Scientist: The target is the bacterial molybdopterin synthase sulfur carrier subunit, and the starting binder is an antibody Fv with a heavy chain (HC) and a light chain (LC).
Target: MPIKIEIPTPMREITAGASHVTVTGSTVKEALADLVRQYPAIEVKLFNDGKLRQYINIFLNDEDIRYLDDLDTQVKDGELVALIPAVSGG
Starting binder: VH: EVQLQQSGAELVKPGASVKLSCTASGFKFRYDYAHWVKQRPEQGLEWIGRIKLGTGRTKYDPKFQGKATITADTSSNSAYLQLSSLTSEDTAVYYCSRGTGKISFEYWGQGTLVTVSA VL: DIQMTQSPSSLSASLGGKVTITCKASQDVNSYLAWYQHKPGKGPRLLIHYASTLQPGIPSRFSGSGSGRDYSFSISNLEPEDIATYYCLQDSKTSTFGGGTKLEIK

This is the structural model for those sequences.
Amino acid sequence: MPIKIEIPTPMREITAGASHVTVTGSTVKEALADLVRQYPAIEVKLFNDGKLRQYINIFLNDEDIRYLDDLDTQVKDGELVALIPAVSGG
Amino acid sequence: EVQLQQSGAELVKPGASVKLSCTASGFKFRYDYAHWVKQRPEQGLEWIGRIKLGTGRTKYDPKFQGKATITADTSSNSAYLQLSSLTSEDTAVYYCSRGTGKISFEYWGQGTLVTVSA
Amino acid sequence: DIQMTQSPSSLSASLGGKVTITCKASQDVNSYLAWYQHKPGKGPRLLIHYASTLQPGIPSRFSGSGSGRDYSFSISNLEPEDIATYYCLQDSKTSTFGGGTKLEIK
């Protein structure tokens, strides 16, 4: 089973309406790089100067990667990486 | 507005167990964690552990392994802290906190005083 | 386990003045670092998250900075309501509070 990235609703125009994109990679970082390779316009929404934007939270199988190994977190086939924009307050 | 309501103060005997509750009112958050934090009299804050709402996955500070058990009930939007084999060292105010992403400890309850007395 | 060393443990300052509190982590916490104000009888209040991002509704006289292992928090133009205990919190893998800084206004 390949890895899937769940695309937040505001970004789905960039992924041609897809709510999920199938990617390859052994880490979250690599999975995101493959997403950017498939949909280059999403890079500016996810990264600034090569760093993940502060307001993007990333979950692997519903666990915040901050509690794992951040972008170096290992991913296995069949796992789900969710991109969740954070909004401060409320 | 999100508010966290904790259960009332507890007076318990050494060796007993106690279960504290924390219920959020307002919106349900898919990616929420609930944390429990201990503060002994005139001491600082100590993280006990967390639970991922929805999955039930927990993580504890090693100091509280075997002492604390954190559970949740997603349908009632509640988290629980059970403390076992109570001693005087467990006398403290216990706070719950909830949040997600970079604001993981965003909302806090009012605190629940647990007093362990013979 | 990540240790957080918060300094100083207490301090005293004048109204209108400025104070700076530091937290040093035993390892890189990737800016997963927040600052809290805690007053007796209330739950802690979040002031700053992700090292430097000010929470909505918190006055700009509160600020945070730092990265890696070294983080600073400052309050300028001190007001009487700033009397409290302040804590840093690292939230990378596990969560660890600093020891706290009790602020008094003389």
């Amino acid at each position: 089973m390949p890895i899937k990235i769940e695309i937040p609703t505001p970004m789905r125009e960039i992924t041609a309406g897809a709510s999920h994109v199938t990617v390859t990679g052994s880490t979250v970082k690599e999975a995101l790089a493959d997403l950017v390779r498939q949909y280059p316009a999403i890079e500016v929404k996810l990264f600034n100067d090569g760093k993940l934007r502060q307001y993007i939270n990333i979950f692997l199988n519903d666990e915040d990667i901050r509690y794992l190994d951040d972008l170096d977190t290992q991913v296995k086939d069949g796992e789900l990486v969710a991109l969740i924009p954070a909004v401060s307050g409320g | 507005e999100v508010q966290l309501q904790q259960s009332g103060a507890e007076l318990v005997k050494p060796g007993a167990s106690v279960k504290l509750s924390c219920t959020a009112s307002g919106f349900k958050f898919r990616y929420d964690y609930a944390h429990w934090v201990k503060q002994r009299p005139e001491q600082g804050l100590e993280w006990i552990g967390r639970i991922k709402l929805g999955t039930g996955r927990t993580k504890y500070d090693p100091k509280f392994q075997g002492k604390a058990t954190i559970t949740a009930d997603t349908s009632s939007n509640s988290a629980y802290l059970q403390l076992s084999s109570l001693t005087s060292e467990d006398t403290a105010v216990y706070y719950c906190s909830r949040g997600t992403g970079k604001i993981s400890f965003e909302y806090w309850g009012q605190g629940t005083l647990v007093t362990v007395s013979a | 386990d990540i240790q957080m060393t918060q300094s100083p443990s207490s301090l005293s300052a004048s109204l209108g003045g400025k104070v700076t509190i530091t937290c040093k982590a035993s390892q890189d916490v990737n800016s997963y670092l927040a600052w809290y104000q805690h007053k007796p009888g209330k739950g802690p209040r979040l002031l700053i998250h992700y090292a430097s991002t000010l929470q909505p509704g918190i006055p700009s006289r509160f600020s945070g900075s730092g990265s890696g292992r070294d983080y600073s928090f400052s309050i300028s133009n001190l007001e009487p309501e700033d009397i409290a205990t302040y804590y840093c919190l690292q939230d990378s893998k596990t969560s660890t509070f600093g020891g706290g800084t009790k602020l008094e206004i003389k």

Colleague: No experiment stands behind what follows: the structures and the binding effects are all computational predictions.

Scientist: The first trial joins HC Gly101Val + LC Asp91Met, numbered sequentially along each chain. The backbone of HC Gly101 hydrogen-bonds to target Arg66. LC Asp91 forms a salt bridge with Arg66 and hydrogen-bonds to and packs against target Tyr67. Does the variant bind more or less avidly than the parent sequence?

Colleague: Far less avidly, by prediction, so the parent sequence stays. No new contacts can be read, because the model gives no trustworthy pose. Methionine has no charge to offer Arg66, which probably hurts, but the two mutations can't be separated.

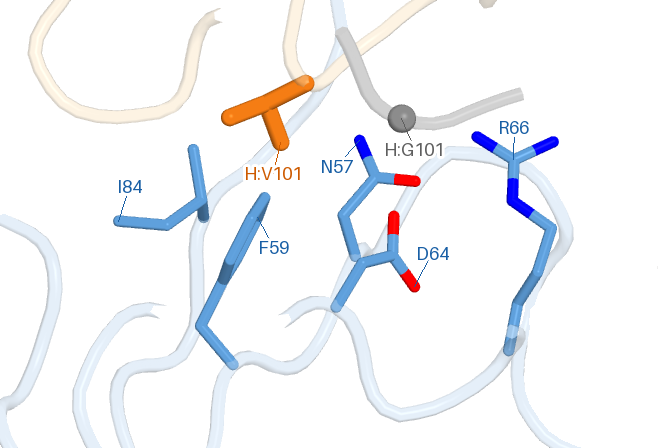
HC Gly101Val near target residues Asn57, Phe59, Asp64, Arg66 and Ile84, with the old side chain gray, the new one orange and the target blue; the variant is laid onto the earlier pose. Only one of the repeated predictions is pictured each time, with dashes for its possible hydrogen bonds; some don't hold up in repeat predictions, and the text doesn't count them.

Scientist: Next, HC Thr100Ile + LC Ser92Thr. HC Thr100 has no steady contact, and LC Ser92 only grazes target Arg66. Better binder, worse binder, or equivalent?

Colleague: Better binder, as predicted, and it becomes the parent sequence. HC Ile100 now packs against target Phe59, a plausible greasy match. LC Thr92 still makes only light contact, with Arg66 and Tyr67. The gain comes even though HC Lys52 and HC Ser104 each lose a hydrogen bond.

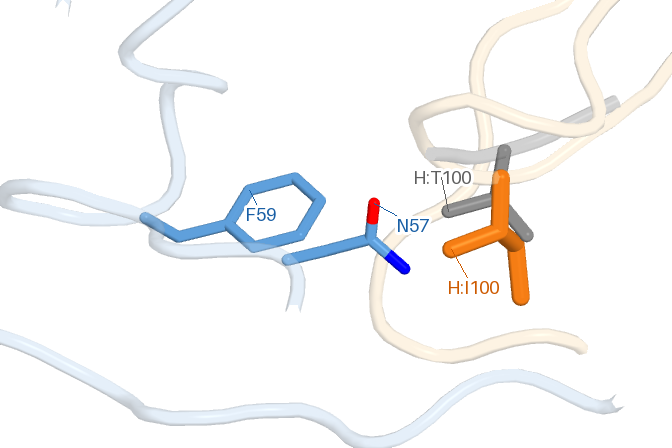
HC Thr100Ile beside target residues Asn57 and Phe59.

Scientist: Then HC Tyr31Asn + HC Ser104Asp + LC Leu54Gly. HC Tyr31 hydrogen-bonds to target Glu6 and packs on Phe59, Asp62, Ala82 and Ile84. HC Ser104 lightly meets Arg66, and LC Leu54 has no steady contact. Is this a gain of affinity?

Colleague: No, affinity is predicted to fall sharply, and the parent sequence is kept. HC Asn31 holds only Phe59, while HC Asp104 gains a salt bridge with Arg66 and a hydrogen bond to Tyr67. Asparagine is smaller and not aromatic, so it likely covers that patch poorly. The new salt bridge doesn't make up the difference.

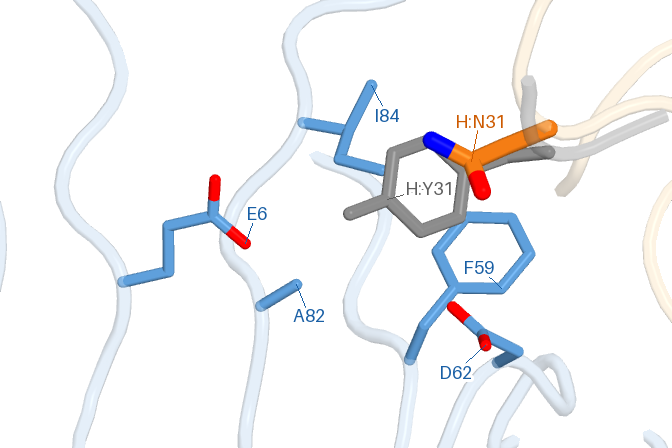
HC Tyr31Asn among target residues Glu6, Phe59, Asp62, Ala82 and Ile84.

Scientist: HC Tyr31Asn returns, with HC Arg50Leu + LC Tyr32Arg + LC Thr92Ser. HC Tyr31's contacts are as before, HC Arg50 packs on target Tyr67, and LC Tyr32 packs on Arg66 and Asp70 and hydrogen-bonds to Asp70. LC Thr92 only brushes Arg66 and Tyr67. More or less avid?

Colleague: Much less avid, according to the predictions; the parent sequence stands. The binder shifts on the target. HC Asn31 now just grazes Asp62, and HC Leu50 still packs on Tyr67. LC Arg32 finds hydrogen bonds at Gln54, Ile56 and Asn57 but sits near Arg66, where like charges probably repel.

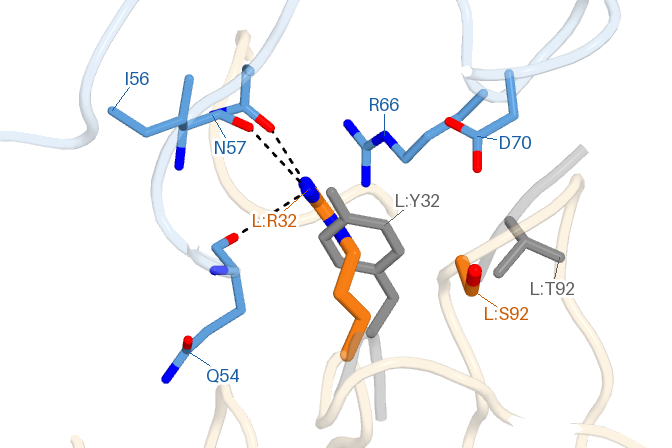
LC Tyr32Arg and LC Thr92Ser near target residues Gln54, Ile56, Asn57, Arg66 and Asp70, with the old binder laid onto the new pose.

Scientist: Now HC Arg57Asn + HC Ile103Leu + HC Glu106Gln. HC Arg57 packs on and forms a salt bridge with target Glu63, and hydrogen-bonds to the backbone of Asn61. HC Ile103 packs on Val87, and HC Glu106 has no steady contact. Better, worse, or equivalent?

Colleague: Better, on the computed ranking, and all three mutations carry forward. HC Asn57 keeps a hydrogen bond to Glu63, without the salt bridge. HC Leu103 and HC Gln106 make only light contacts, and HC Ser104 regains its hydrogen bond to Tyr67. The contacts alone don't explain the gain.

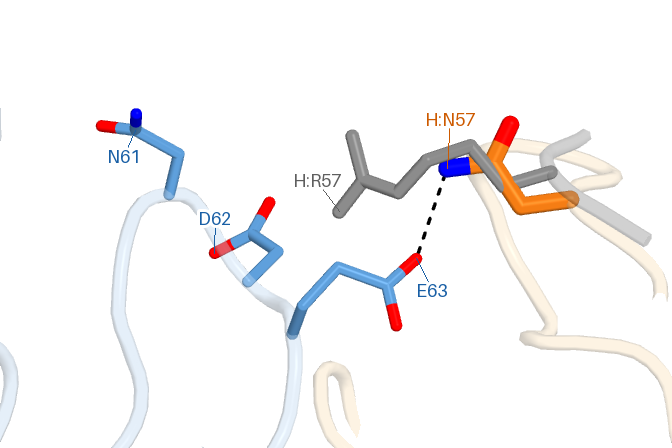
HC Arg57Asn beside target residues Asn61, Asp62 and Glu63.

Scientist: Four at once: HC Arg30Lys + HC Tyr33Phe + HC Gly101Tyr + LC Tyr32Gly. HC Arg30 forms salt bridges with target Glu6 and Asp62. HC Tyr33 packs on Asp64 and Tyr67 and hydrogen-bonds to Glu63 and the backbone of Asp64. HC Gly101 and LC Tyr32 hold Arg66 and Asp70 as before. Does affinity improve?

Colleague: No, a large loss is predicted, and the parent sequence remains. Again the model offers no reliable pose, so there are no new contacts to describe. Phenylalanine lacks the hydroxyl that tyrosine uses for hydrogen bonds, and glycine has no ring to pack; either could contribute.

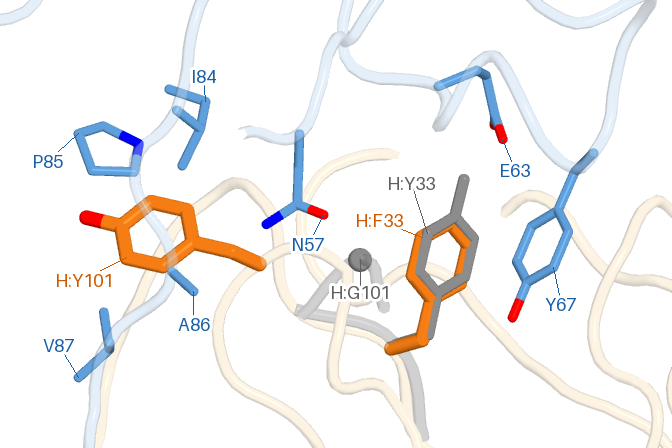
HC Gly101Tyr and HC Tyr33Phe near target residues Asn57, Glu63, Tyr67, Ile84, Pro85, Ala86 and Val87, with the variant laid onto the earlier pose.

Scientist: HC Tyr31Gln + HC Leu103Met + HC Gln106Tyr + LC Tyr50Phe. HC Tyr31 packs on Phe59, Asp62, Ala82 and Ile84; LC Tyr50 packs on target Lys51 and Gln54. HC Leu103 and HC Gln106 touch the target's tail lightly. More or less avid?

Colleague: Far less avid, the predictions say, so nothing carries forward. HC Gln31 keeps Phe59 and Ile84 and hydrogen-bonds to Asp62, but loses Ala82. LC Phe50 keeps Gln54, and positions 103 and 106 still touch only lightly. Losing the aromatic ring at HC 31 is a likely cost, though not an isolated one.

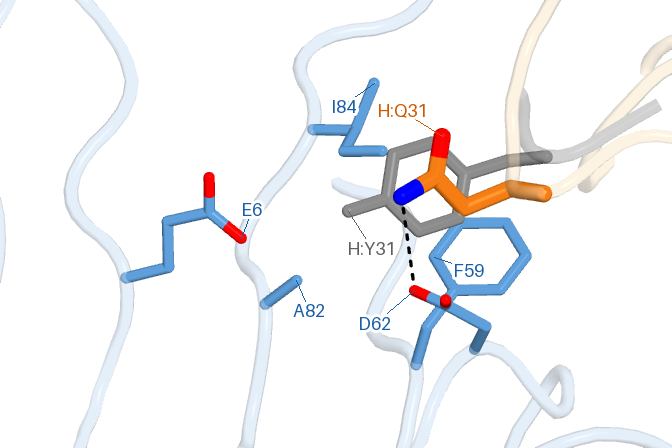
HC Tyr31Gln among target residues Glu6, Phe59, Asp62, Ala82 and Ile84.

Scientist: HC Leu103Tyr + LC Ser31Asn. HC Leu103 lightly touches target Ala86 and Val87, and LC Ser31 grazes Lys51. Better, worse, or equivalent?

Colleague: Worse, by prediction; the parent sequence holds. HC Tyr103 actually packs more, on Ala86 and Ser88, while LC Asn31 has no steady contact. HC Ser104 loses its hydrogen bond to Tyr67, perhaps because the bulkier tyrosine disturbs its neighbor.

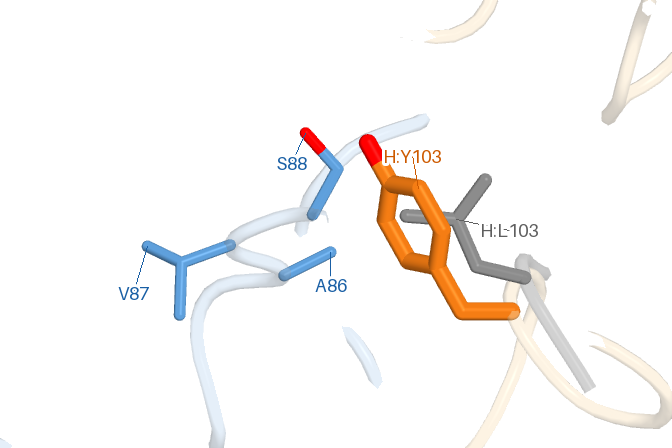
HC Leu103Tyr beside target residues Ala86, Val87 and Ser88.

Scientist: HC Asp32Ala + HC Lys52Ser. HC Asp32 has no steady contact, and HC Lys52 packs on target Asp62. Is that a gain of affinity?

Colleague: No, predicted affinity is about unchanged, and the parent sequence is kept. HC Ser52 only skims Asp62 and Glu63, but HC Thr55 now packs on both and hydrogen-bonds to Glu63. Those contacts may offset the loss of lysine's.

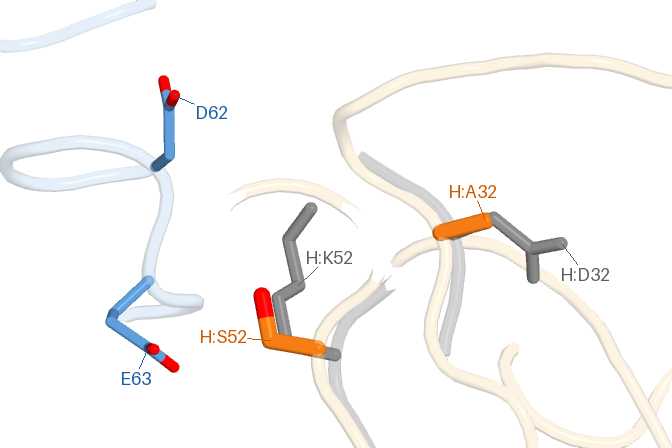
HC Lys52Ser and HC Asp32Ala near target residues Asp62 and Glu63.

Scientist: The same pair, plus two: HC Phe29Ser + HC Asp32Ala + HC Lys52Ser + LC Ser31Asn. HC Phe29 has no steady contact, and the others are as described. More or less avid than that same parent sequence?

Colleague: More avid, in the predictions, and all four mutations carry forward. HC Thr55 makes the same new contacts as in the previous trial, while HC Ser29 and LC Asn31 touch nothing steadily. The difference lies in adding those two together, and the contacts don't show why it helps.

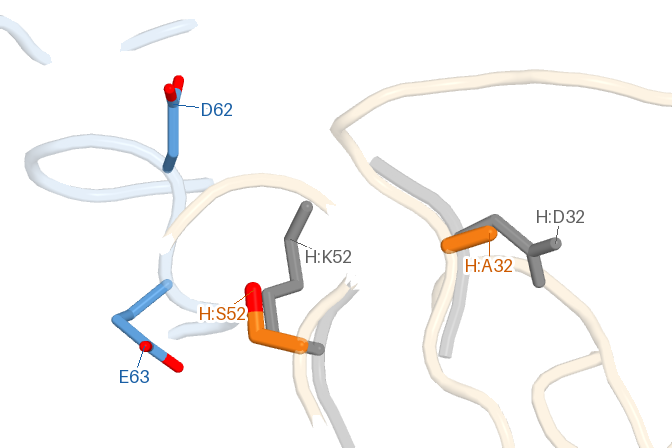
HC Lys52Ser and HC Asp32Ala, from the four-mutation variant, near target residues Asp62 and Glu63.

Scientist: HC Arg30Thr + HC Ser52Pro + HC Leu103Phe + LC Asp91Leu. HC Arg30 has its salt bridges to Glu6 and Asp62, and LC Asp91 has its salt bridge to Arg66 and its contacts with Tyr67. HC Ser52 and HC Leu103 touch lightly. Better, worse, or equivalent?

Colleague: Much worse, as modelled, so the parent sequence stays. HC Thr30 reaches nothing steadily, and LC Leu91 only grazes Arg66 and Tyr67. HC Pro52 and HC Phe103 also touch lightly. Two charged partners disappear at once, which probably matters most.

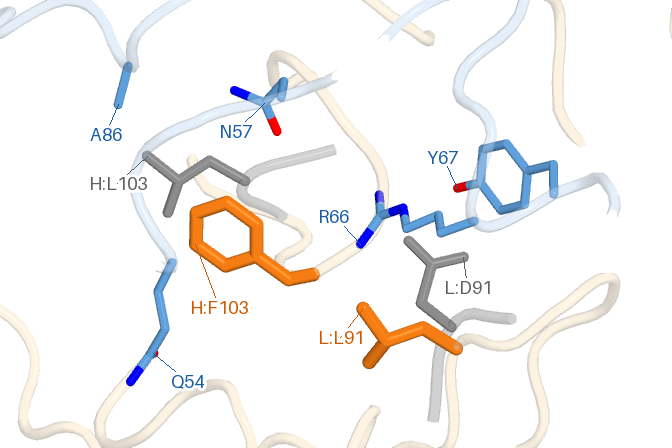
LC Asp91Leu and HC Leu103Phe near target residues Gln54, Asn57, Arg66, Tyr67 and Ala86.

Scientist: HC Arg50Lys + HC Ser52Asp + HC Asn57Lys + LC Tyr50Ile. HC Arg50 packs on Tyr67, HC Ser52 skims Asp62 and Glu63, HC Asn57 hydrogen-bonds to Glu63, and LC Tyr50 packs on Gln54. Does affinity improve?

Colleague: No, it is predicted to drop heavily, and the parent sequence is retained. HC Lys50 barely meets Tyr67, HC Lys57 has no steady contact, and LC Ile50 keeps Gln54. HC Asp52 brings a negative charge beside Asp62, a likely repulsion. HC Arg30 also loses its salt bridge with Glu6.

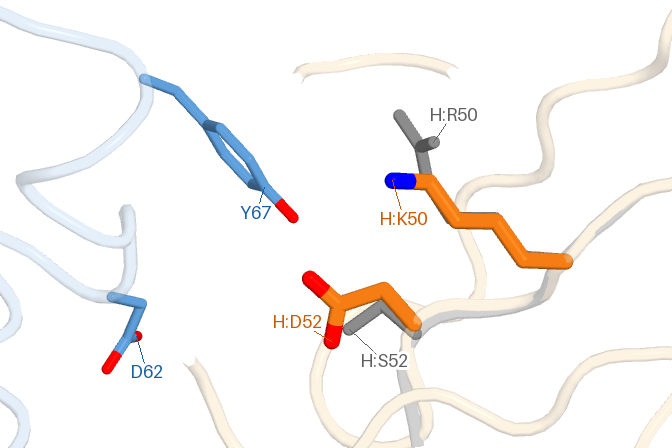
HC Arg50Lys and HC Ser52Asp near target residues Asp62 and Tyr67, with the old binder laid onto the new pose.

Scientist: HC Tyr31Trp + HC Ser52Thr + LC Asn30Thr + LC Asp91Pro. HC Tyr31, HC Ser52 and LC Asp91 have the contacts already given, and LC Asn30 hydrogen-bonds to target Asp70. More or less avid?

Colleague: Far less avid, on prediction; no change to the parent sequence. HC Trp31 keeps all four of tyrosine's packing partners, and HC Thr52 gains a hydrogen bond to Glu63. But LC Thr30 loses Asp70, and LC Pro91 keeps only a backbone hydrogen bond to Arg66. The missing negative charge at LC 91 is a reasonable suspect.

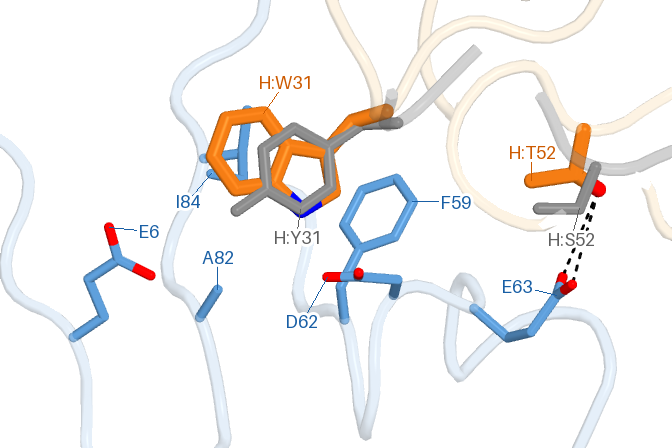
HC Tyr31Trp and HC Ser52Thr near target residues Glu6, Phe59, Asp62, Glu63, Ala82 and Ile84.

Scientist: HC Ser52His + HC Gly101Lys + LC Lys93Tyr. HC Ser52 touches lightly, and HC Gly101 has its backbone hydrogen bond to Arg66. LC Lys93 packs on target Tyr67 and Leu68 and forms a salt bridge with Asp69. Better, worse, or equivalent?

Colleague: Worse by a wide margin, the computation suggests, so the parent sequence stands. HC His52 gains contacts with Asp62 and Glu63. HC Lys101 keeps the backbone hydrogen bond but puts a positive charge near Arg66, and LC Tyr93 can't replace the salt bridge to Asp69. Both charge changes look unfavorable.

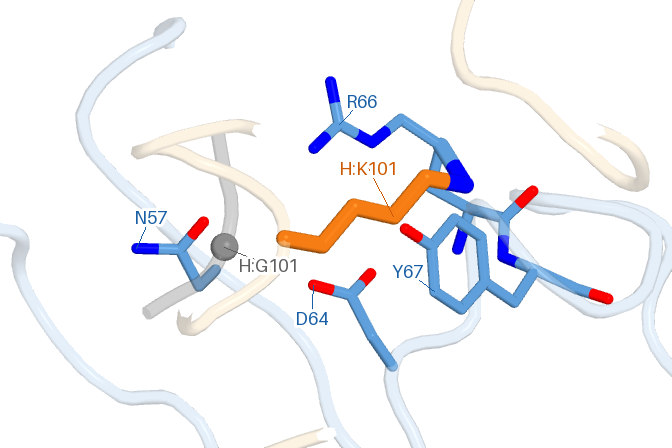
HC Gly101Lys near target residues Asn57, Asp64, Arg66 and Tyr67.

Scientist: HC Asn57Arg + HC Leu103Val. HC Asn57 hydrogen-bonds to Glu63, and HC Leu103 lightly touches Ala86. Is this a gain of affinity?

Colleague: No, affinity is predicted to decline, and the parent sequence stays. HC Arg57 regains packing and a salt bridge with Glu63, while HC Val103 has no steady contact. LC Asn30 also loses its hydrogen bond to Asp70. The extra salt bridge evidently isn't enough, and the contacts don't settle why.

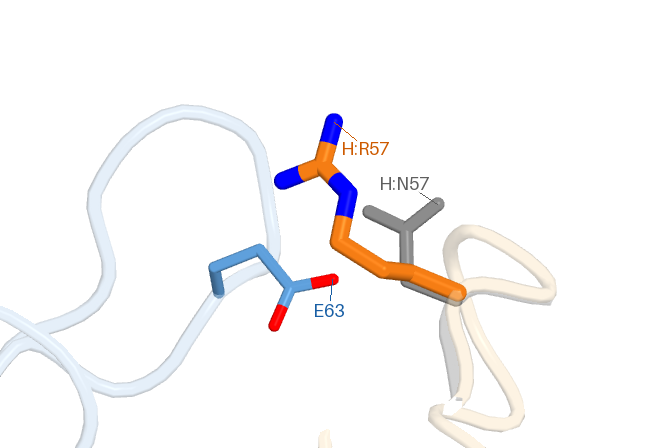
HC Asn57Arg beside target residue Glu63.

Scientist: So which sequence ends up best?

Colleague: The one from the four-mutation trial with HC Phe29Ser, predicted to bind far better than the start.
Final binder: VH: EVQLQQSGAELVKPGASVKLSCTASGFKSRYAYAHWVKQRPEQGLEWIGRISLGTGNTKYDPKFQGKATITADTSSNSAYLQLSSLTSEDTAVYYCSRGIGKLSFQYWGQGTLVTVSA VL: DIQMTQSPSSLSASLGGKVTITCKASQDVNNYLAWYQHKPGKGPRLLIHYASTLQPGIPSRFSGSGSGRDYSFSISNLEPEDIATYYCLQDTKTSTFGGGTKLEIK

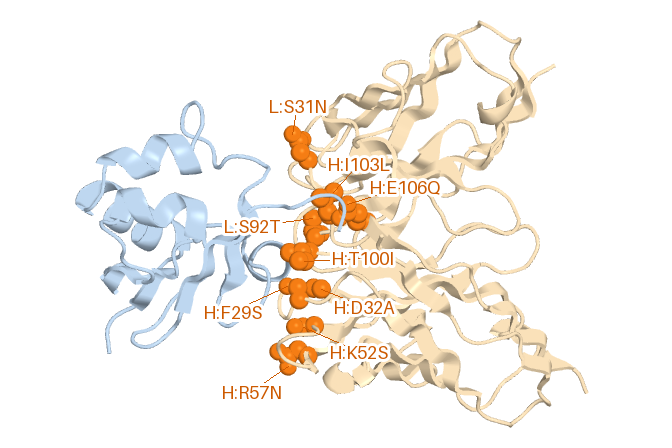
The whole final complex, with the target pale blue, the binder pale orange and the side chains that differ from the start shown as orange spheres.

Scientist: What does this target want from a binder?

Colleague: The predictions favor matching its charges. HC Arg30 suits Glu6 and Asp62, LC Asp91 suits Arg66, and LC Lys93 suits Asp69. Every replacement tried at these positions sits in a heavily losing trial, though always with other mutations.

Scientist: And the uncharged contacts?

Colleague: They favor tyrosine at HC 31, over Phe59 and Ile84. Asparagine and glutamine appear only in losing trials; tryptophan keeps the packing, but its trial also loses LC Asp91, so it remains unresolved. Isoleucine at HC 100 fits Phe59. Tyrosines at HC 33 and LC 32 combine packing with hydrogen bonds, and HC Arg50 packs on Tyr67. Glycine is the safest choice at HC 101: valine, tyrosine and lysine all fall in heavily losing trials.

Scientist: What should a designer avoid?

Colleague: Positive charge near Arg66, negative charge near Asp62, and the assumption that more contacts mean tighter binding. At HC 57, asparagine is favored over arginine in both directions, despite arginine's salt bridge, though HC 103 changes each time too. Small serine is tolerated at HC 52, where the larger or charged replacements for it come only in losing combinations.